# Reading the interface between a minibinder and an aldolase

The starting design is a helical, 73-residue minibinder that rests mainly its second, third and fourth helices against 4-hydroxy-4-methyl-2-oxoglutarate aldolase from Pseudomonadota. Binding has not been measured; all structures and outcomes here are computed predictions.

Target sequence: MNTTDLCDLLGERIGVLTPLLRDLGGRPRFAGEVVTVKCFEDSSRIKELIVIPGQGKVLVVDAGGSERCAVFGDMSAATAIRNGWEGVVIYGYIRDAEPLAQMDLGMRALGVVPMGSTRRGLGLTELAIDIQGVRCHPGDYLVADENGVVVIPRELTSEALTAVT

Starting binder sequence: GIREVYEEALEEAKERGVDPSIHVYRQLLRYVYANVLAEPDEENVEEAYFQLTDEEMEKRMKVVDKYLKELEQ

Folding the sequences together gives this model.
């Protein structure tokens, strides 16, 4: 299963993220059921979610694109891995680039900054977000590989995944 | 109590169409921290919750798992 085959199958029904996010993780191909976060310069919601069992899930974060601080780093990545998360996709920034590139976790983000974010309980989870031109809902299915990132609407996921395997 | 929080979280997840496992874990984590695990403190328990380290948060999640297993029976 890959993003190009899914695009051929679904055409306009699949969401294709515009290609601005960098591959900053150690797992270049990953997929999972979407869990969403909307936040701004605050990592509280991300930290709350990555301790939950995340097997087969991908965390998708609208962090507002703030360049002032990172909302994710190597400690959070280690926690996500221990809890089975497949990957994290962030409209925003991360830190600890070298360790993250060697860890078995999918990672897409705008880039890297060294400053950490606050933890003041801000942000929202489990809501629809917009990311790279795609309206992404909790329960949608995200697939990432060397060609890009796509989001399959939840109602099409089972049929689509069966057709390309 | 904890059963009411669990049942309310399940109902809310159903109403909103979100993953019940994620929603239930989140609600129980906050509840169990505030009502079972938080140190006695006359200041803001909710603020302290968000200051937990990843390790501390994982530790609390393990306690939540135990309660969840009992609630699902």

Helix 2 lies across target Val35, Ile52 and Glu126, helix 3 meets target Glu48 and Arg119, and helix 4 covers target Val51. Each variant edits the best design so far and is compared with it.

## 1. Tyr25→Asn

Binder Tyr25, in helix 2, rests on target Ile52 and Pro53. What does asparagine do to predicted binding?

Improvement, and the edit is kept. Asn25 touches only target Ile52, while binder Phe50 gains target Glu48 and binder Asp54 takes over target Thr79 from binder Glu58. Removing the ring may let the helices settle better.

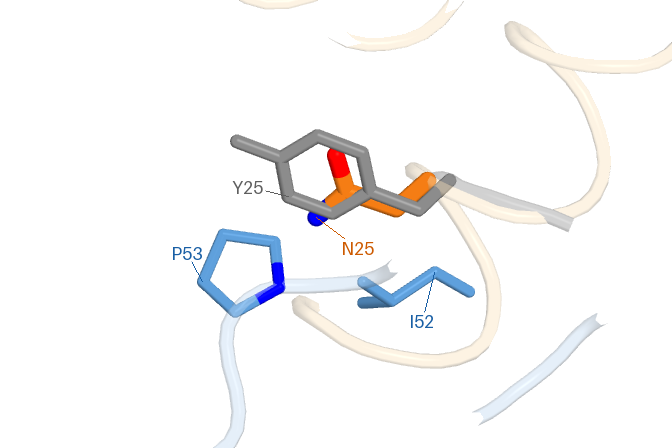
Tyr25→Asn, with the old side chain gray, the new one orange, and target Ile52 and Pro53 blue. Throughout, dashed lines are the polar contacts of just the one model drawn; the text follows the consensus of the predictions, so the two can differ.

## 2. Gln51→Asp

Binder Gln51, in helix 3, hydrogen-bonds to the backbone of target Arg119. Does aspartate reduce affinity?

Yes, predicted affinity falls sharply, and Gln51 stays. No reliable pose emerges. Aspartate is shorter and lacks an amide donor, so it probably cannot make that bond.

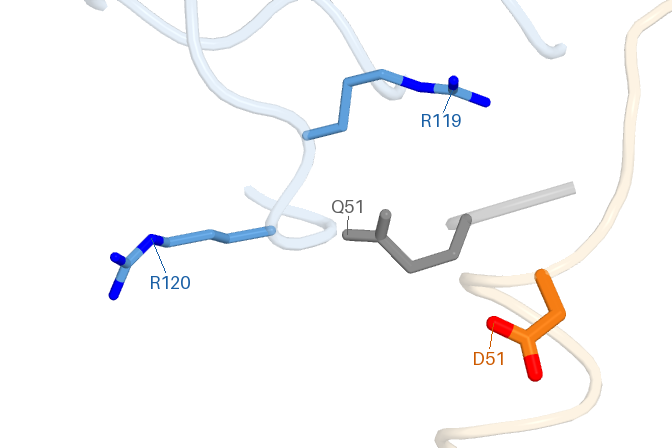
Gln51→Asp, overlaid on the earlier pose beside target Arg119 and Arg120.

## 3. Glu58→Arg

Binder Glu58, in helix 4, touches target Val51, salt-bridges target Arg82 and hydrogen-bonds to target Asn83. Does the arginine variant outperform the best design so far?

No, it is predicted to do far worse and is dropped. Its placement is uncertain, but reversing the charge likely turns attraction to target Arg82 into repulsion.

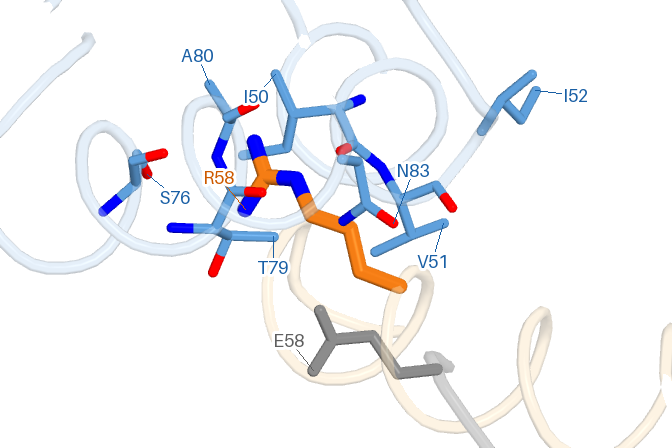
Glu58→Arg, overlaid on the earlier pose near target Val51, Thr79 and Asn83.

## 4. Ile22→Val

Binder Ile22, in helix 2, nestles among target Val35, Lys57, Trp85 and Glu126. Is valine a gain, a loss or a wash?

A large predicted loss, so Ile22 remains. The variant has no dependable binding position. Valine is just one carbon smaller, which suggests that this pocket needs filling closely.

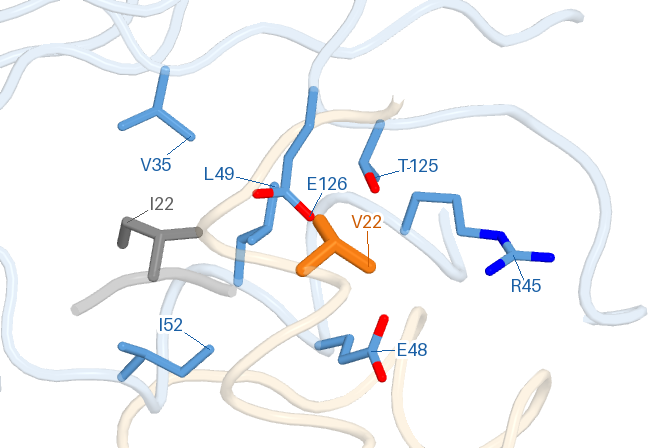
Ile22→Val, overlaid on the earlier pose near target Val35, Leu49 and Glu126.

## 5. Ser21→Glu and Met57→Trp

Binder Ser21, in helix 2, grazes target Lys57, and binder Met57, in helix 4, lies against target Val51. What verdict describes the pair's effect on predicted binding?

Decline, and neither edit is kept. Glu21 forms a salt bridge with target Lys57, and Trp57 touches target Glu48 and Val51. Binder Ile22, Phe50 and Asp54 lose some packing, perhaps because the interface shifts.

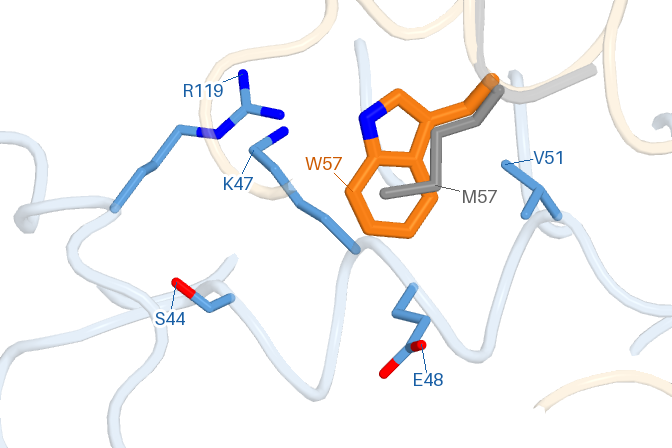
Met57→Trp beside target Lys47, Glu48 and Val51.

## 6. Leu29→Lys

Binder Leu29, in helix 2, only brushes target Glu48 and Val51. Does lysine weaken binding?

Yes, predicted binding is much weaker, so Leu29 stays. No convincing complex forms. A charge may be costly where the target's hydrophobic side chains restrict access to water.

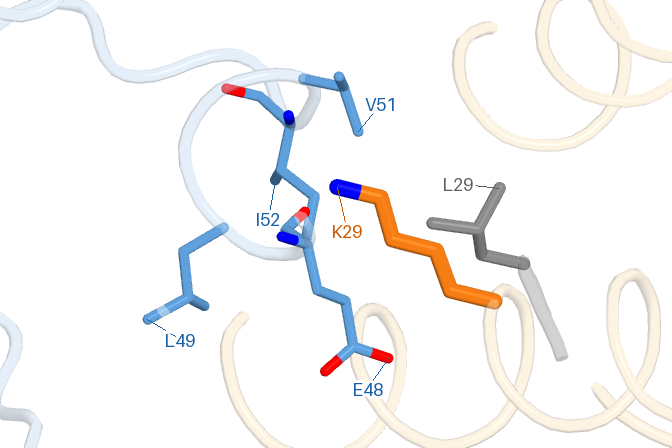
Leu29→Lys, overlaid on the earlier pose near target Glu48, Val51 and Ile52.

## 7. Met57→Trp

Binder Met57, which rests on target Val51, now changes alone. Does this variant beat the best design so far?

No, it falls far behind in predicted binding and is set aside. Trp57 again meets target Glu48 and Val51, while binder Ile22 and Asp54 lose packing, so the ring may be too bulky. The milder decline in variant 5 suggests that Glu21 partly compensates there.

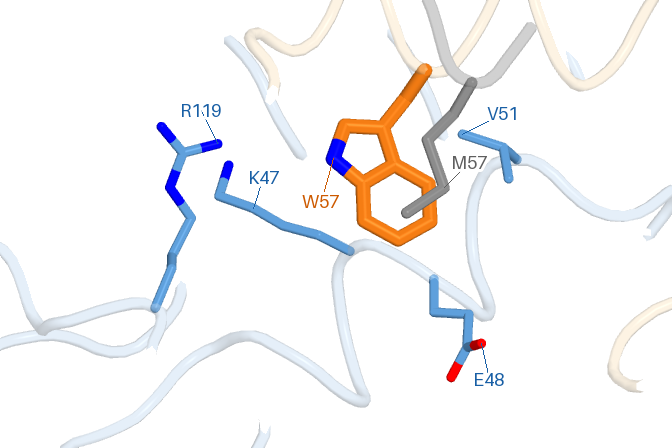
Met57→Trp with target Lys47, Glu48, Val51 and Arg119.

## 8. Asp19→Ser

Binder Asp19, in a loop, pairs with target Lys57 but sits near the similarly charged target Glu33. Gain, loss or wash with serine?

A predicted gain, carried forward. Ser19 only skims target Glu33, Lys57 and Glu126. Relieving the repulsion apparently outweighs losing the salt bridge.

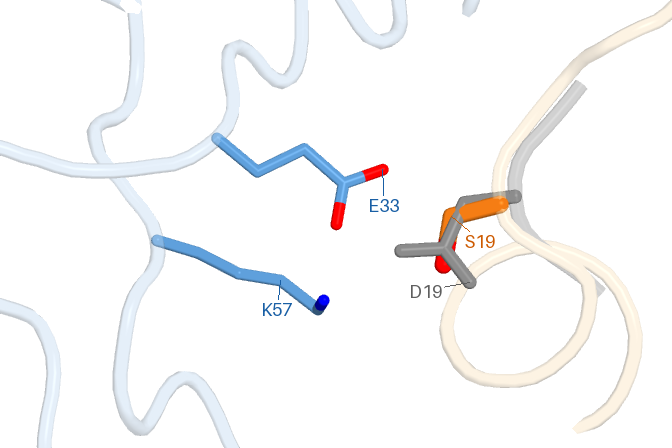
Asp19→Ser beside target Glu33 and Lys57.

## 9. Arg26→Glu and Met57→Gln

Binder Arg26, in helix 2, salt-bridges target Glu126, hydrogen-bonds to target Thr125 and touches target Glu48, close to the positive target Arg45. Binder Met57 now contacts target Glu48 and Val51. What is the predicted consequence of editing both?

A steep decline, and both edits are discarded. No trustworthy pose results. Glu26 may repel the target's glutamates, or Gln57 may pack poorly; this variant cannot separate the two.

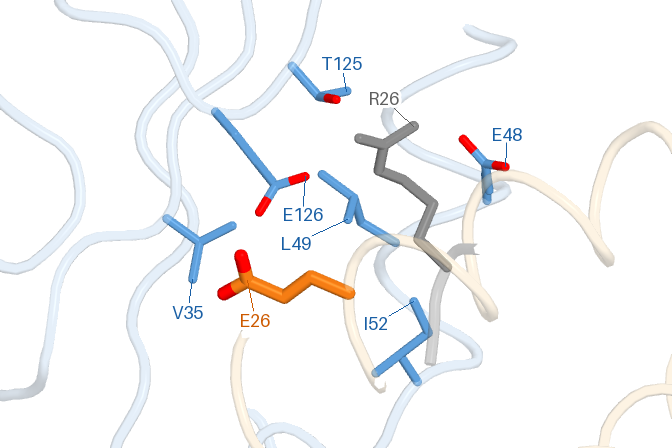
Arg26→Glu, overlaid on the earlier pose near target Glu48, Thr125 and Glu126.

## 10. Asp54→Phe

Binder Asp54, in helix 4, salt-bridges target Lys47 and hydrogen-bonds to target Thr79. Does phenylalanine lower affinity?

Yes, computed affinity drops greatly, and Asp54 is retained. The binder cannot be placed with confidence, plausibly because the ring adds bulk and makes neither polar interaction.

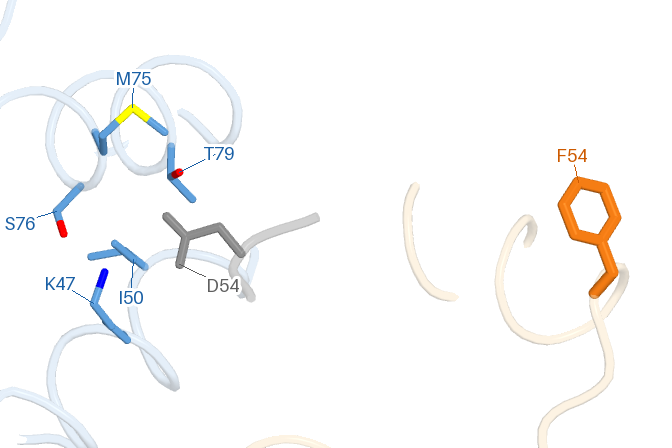
Asp54→Phe, overlaid on the earlier pose near target Lys47, Met75 and Thr79.

## 11. Arg26→His and Met57→Tyr

Binder Arg26 bonds with target Thr125 and Glu126, while binder Met57 leans on target Glu48 and Val51. Do two rings outperform them?

No, modelled binding is far worse, and neither is adopted. His26 hydrogen-bonds to target Glu48 and touches target Leu49, Ile52 and Thr125, but the salt bridge is gone. Tyr57 keeps only target Val51, and binder Asp54 loses target Thr79. Either edit could be responsible, though tyrosine recalls tryptophan's bulk.

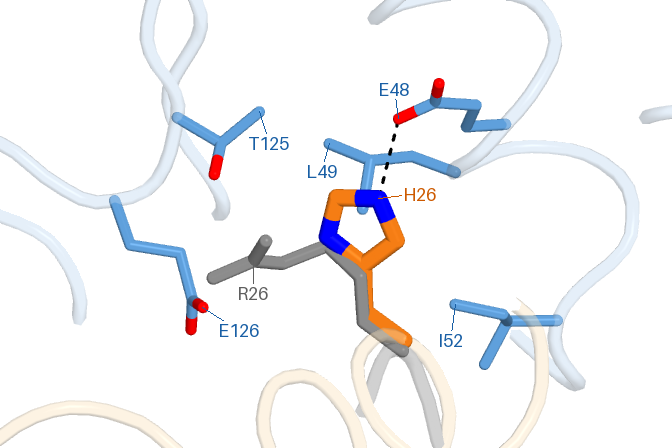
Arg26→His among target Glu48, Leu49, Ile52, Thr125 and Glu126.

## 12. Arg16→Gln and Met57→Lys

Binder Arg16, in helix 1, hydrogen-bonds to the backbone of target Glu126, and binder Met57 touches target Glu48 and Val51. Is this pair of edits a gain, a loss or a wash?

A heavy predicted loss, so both are dropped. The pose is unresolved. A charge against target Val51 is a plausible cause, although neither edit is tested alone.

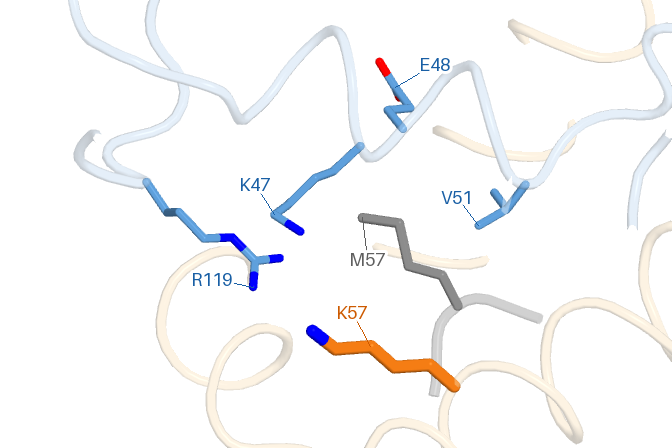
Met57→Lys, overlaid on the earlier pose near target Lys47, Glu48 and Val51.

## 13. Arg26→Ile and Arg60→Leu

Binder Arg26 holds target Thr125 and Glu126 despite the nearby target Arg45. Binder Arg60, in helix 4, has no lasting target contact. What happens to predicted binding?

Improvement, and both edits are kept. Ile26 lies against target Leu49 and Glu126, binder Leu29 now reaches target Ile52, and Leu60 stays out of contact. Trading repulsion for hydrophobic packing may help, but an indirect contribution from Leu60 remains possible.

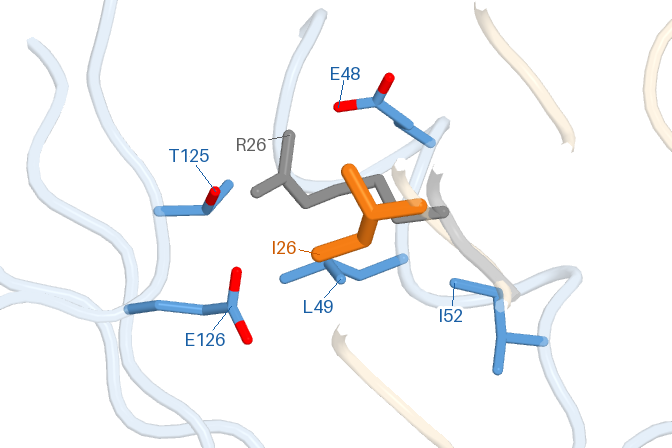
Arg26→Ile with target Leu49, Ile52 and Glu126.

## 14. Arg16→Ile

Binder Arg16 still bonds to the backbone of target Glu126. Does isoleucine reduce affinity?

No, predicted affinity seems steady, and Arg16 stays. Ile16 makes no consistent target contact, so the bond looks dispensable. That makes binder Lys57 the likelier culprit in variant 12.

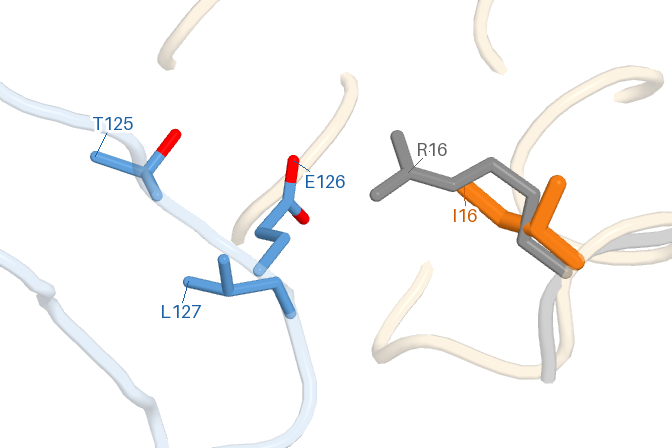
Arg16→Ile near target Thr125, Glu126 and Leu127.

## 15. Asn25→Asp

Binder Asn25 sits against target Ile52. Does the aspartate variant surpass the best design so far?

No, predicted binding is on par, and Asn25 remains. Asp25 keeps the same contact, suggesting that size matters more here than a negative charge.

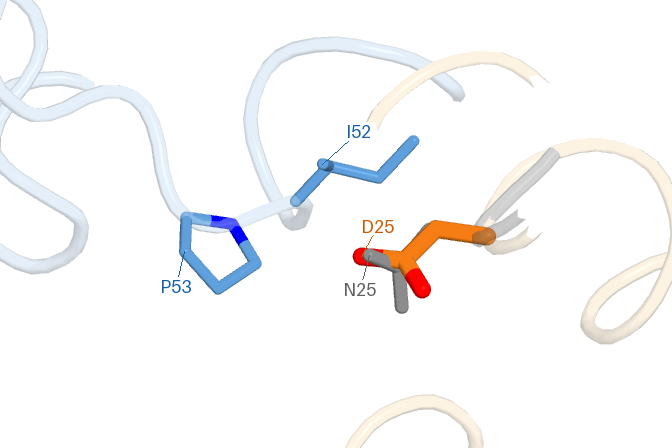
Asn25→Asp beside target Ile52 and Pro53.

## 16. Phe50→Tyr

Binder Phe50, in helix 3, fits against target Ser44, Arg45 and Gly121. Is an added hydroxyl a gain, a loss or a wash?

A large predicted loss, so Phe50 is kept. Tyr50 retains only target Gly121, and binder His23 and Ile26 lose target Glu126. The hydroxyl probably lacks room and displaces the binder.

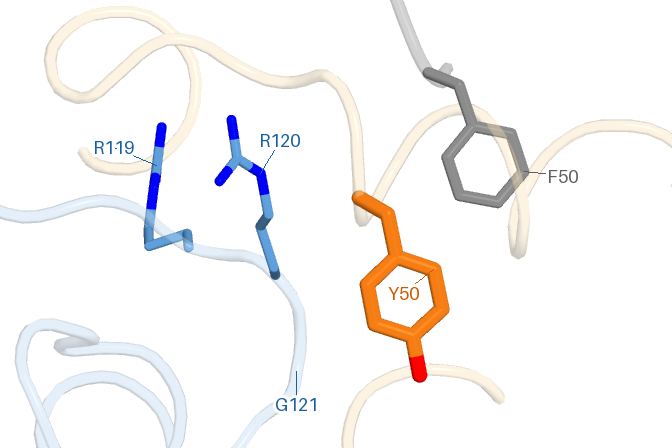
Phe50→Tyr near target Arg119, Arg120 and Gly121, with the earlier binder overlaid on the new pose.

## What the predictions favor

The best design overall is variant 13, carrying Asp19→Ser, Tyr25→Asn, Arg26→Ile and Arg60→Leu. It is predicted to bind far better than the start, with a confidently modelled interface.

Final binder sequence: GIREVYEEALEEAKERGVSPSIHVNIQLLRYVYANVLAEPDEENVEEAYFQLTDEEMEKLMKVVDKYLKELEQ

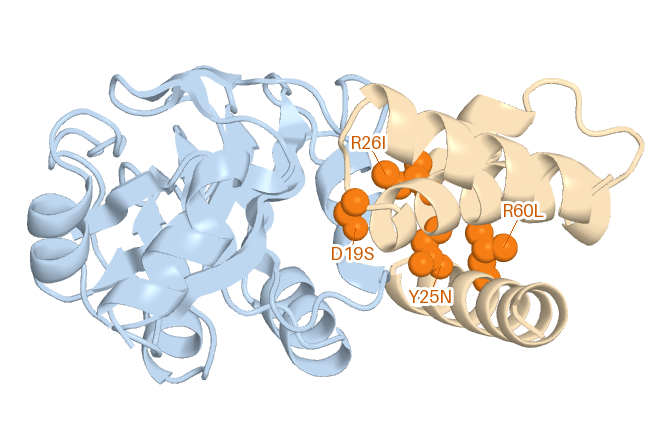
The final complex, with the target pale blue, the binder pale orange and the changed side chains as orange spheres.

The predictions favor closely fitted hydrophobic side chains on the binder: Ile22 against target Val35 and Trp85, Phe50 against target Ser44 and Arg45, and a slender Met57 on target Val51. They also favor specific polar partners, with binder Gln51 bonding to the backbone of target Arg119, and binder Asp54 and Glu58 pairing with target Lys47 and Arg82.

Elsewhere on the binder, they prefer a small neutral residue at 19, a compact polar one at 25 and, at least alongside Leu60, isoleucine at 26. Position 16 appears tolerant. They argue against shrinking Ile22, enlarging Phe50 or Met57, putting lysine at 29 or aspartate at 51, and giving up the acids at 54 and 58.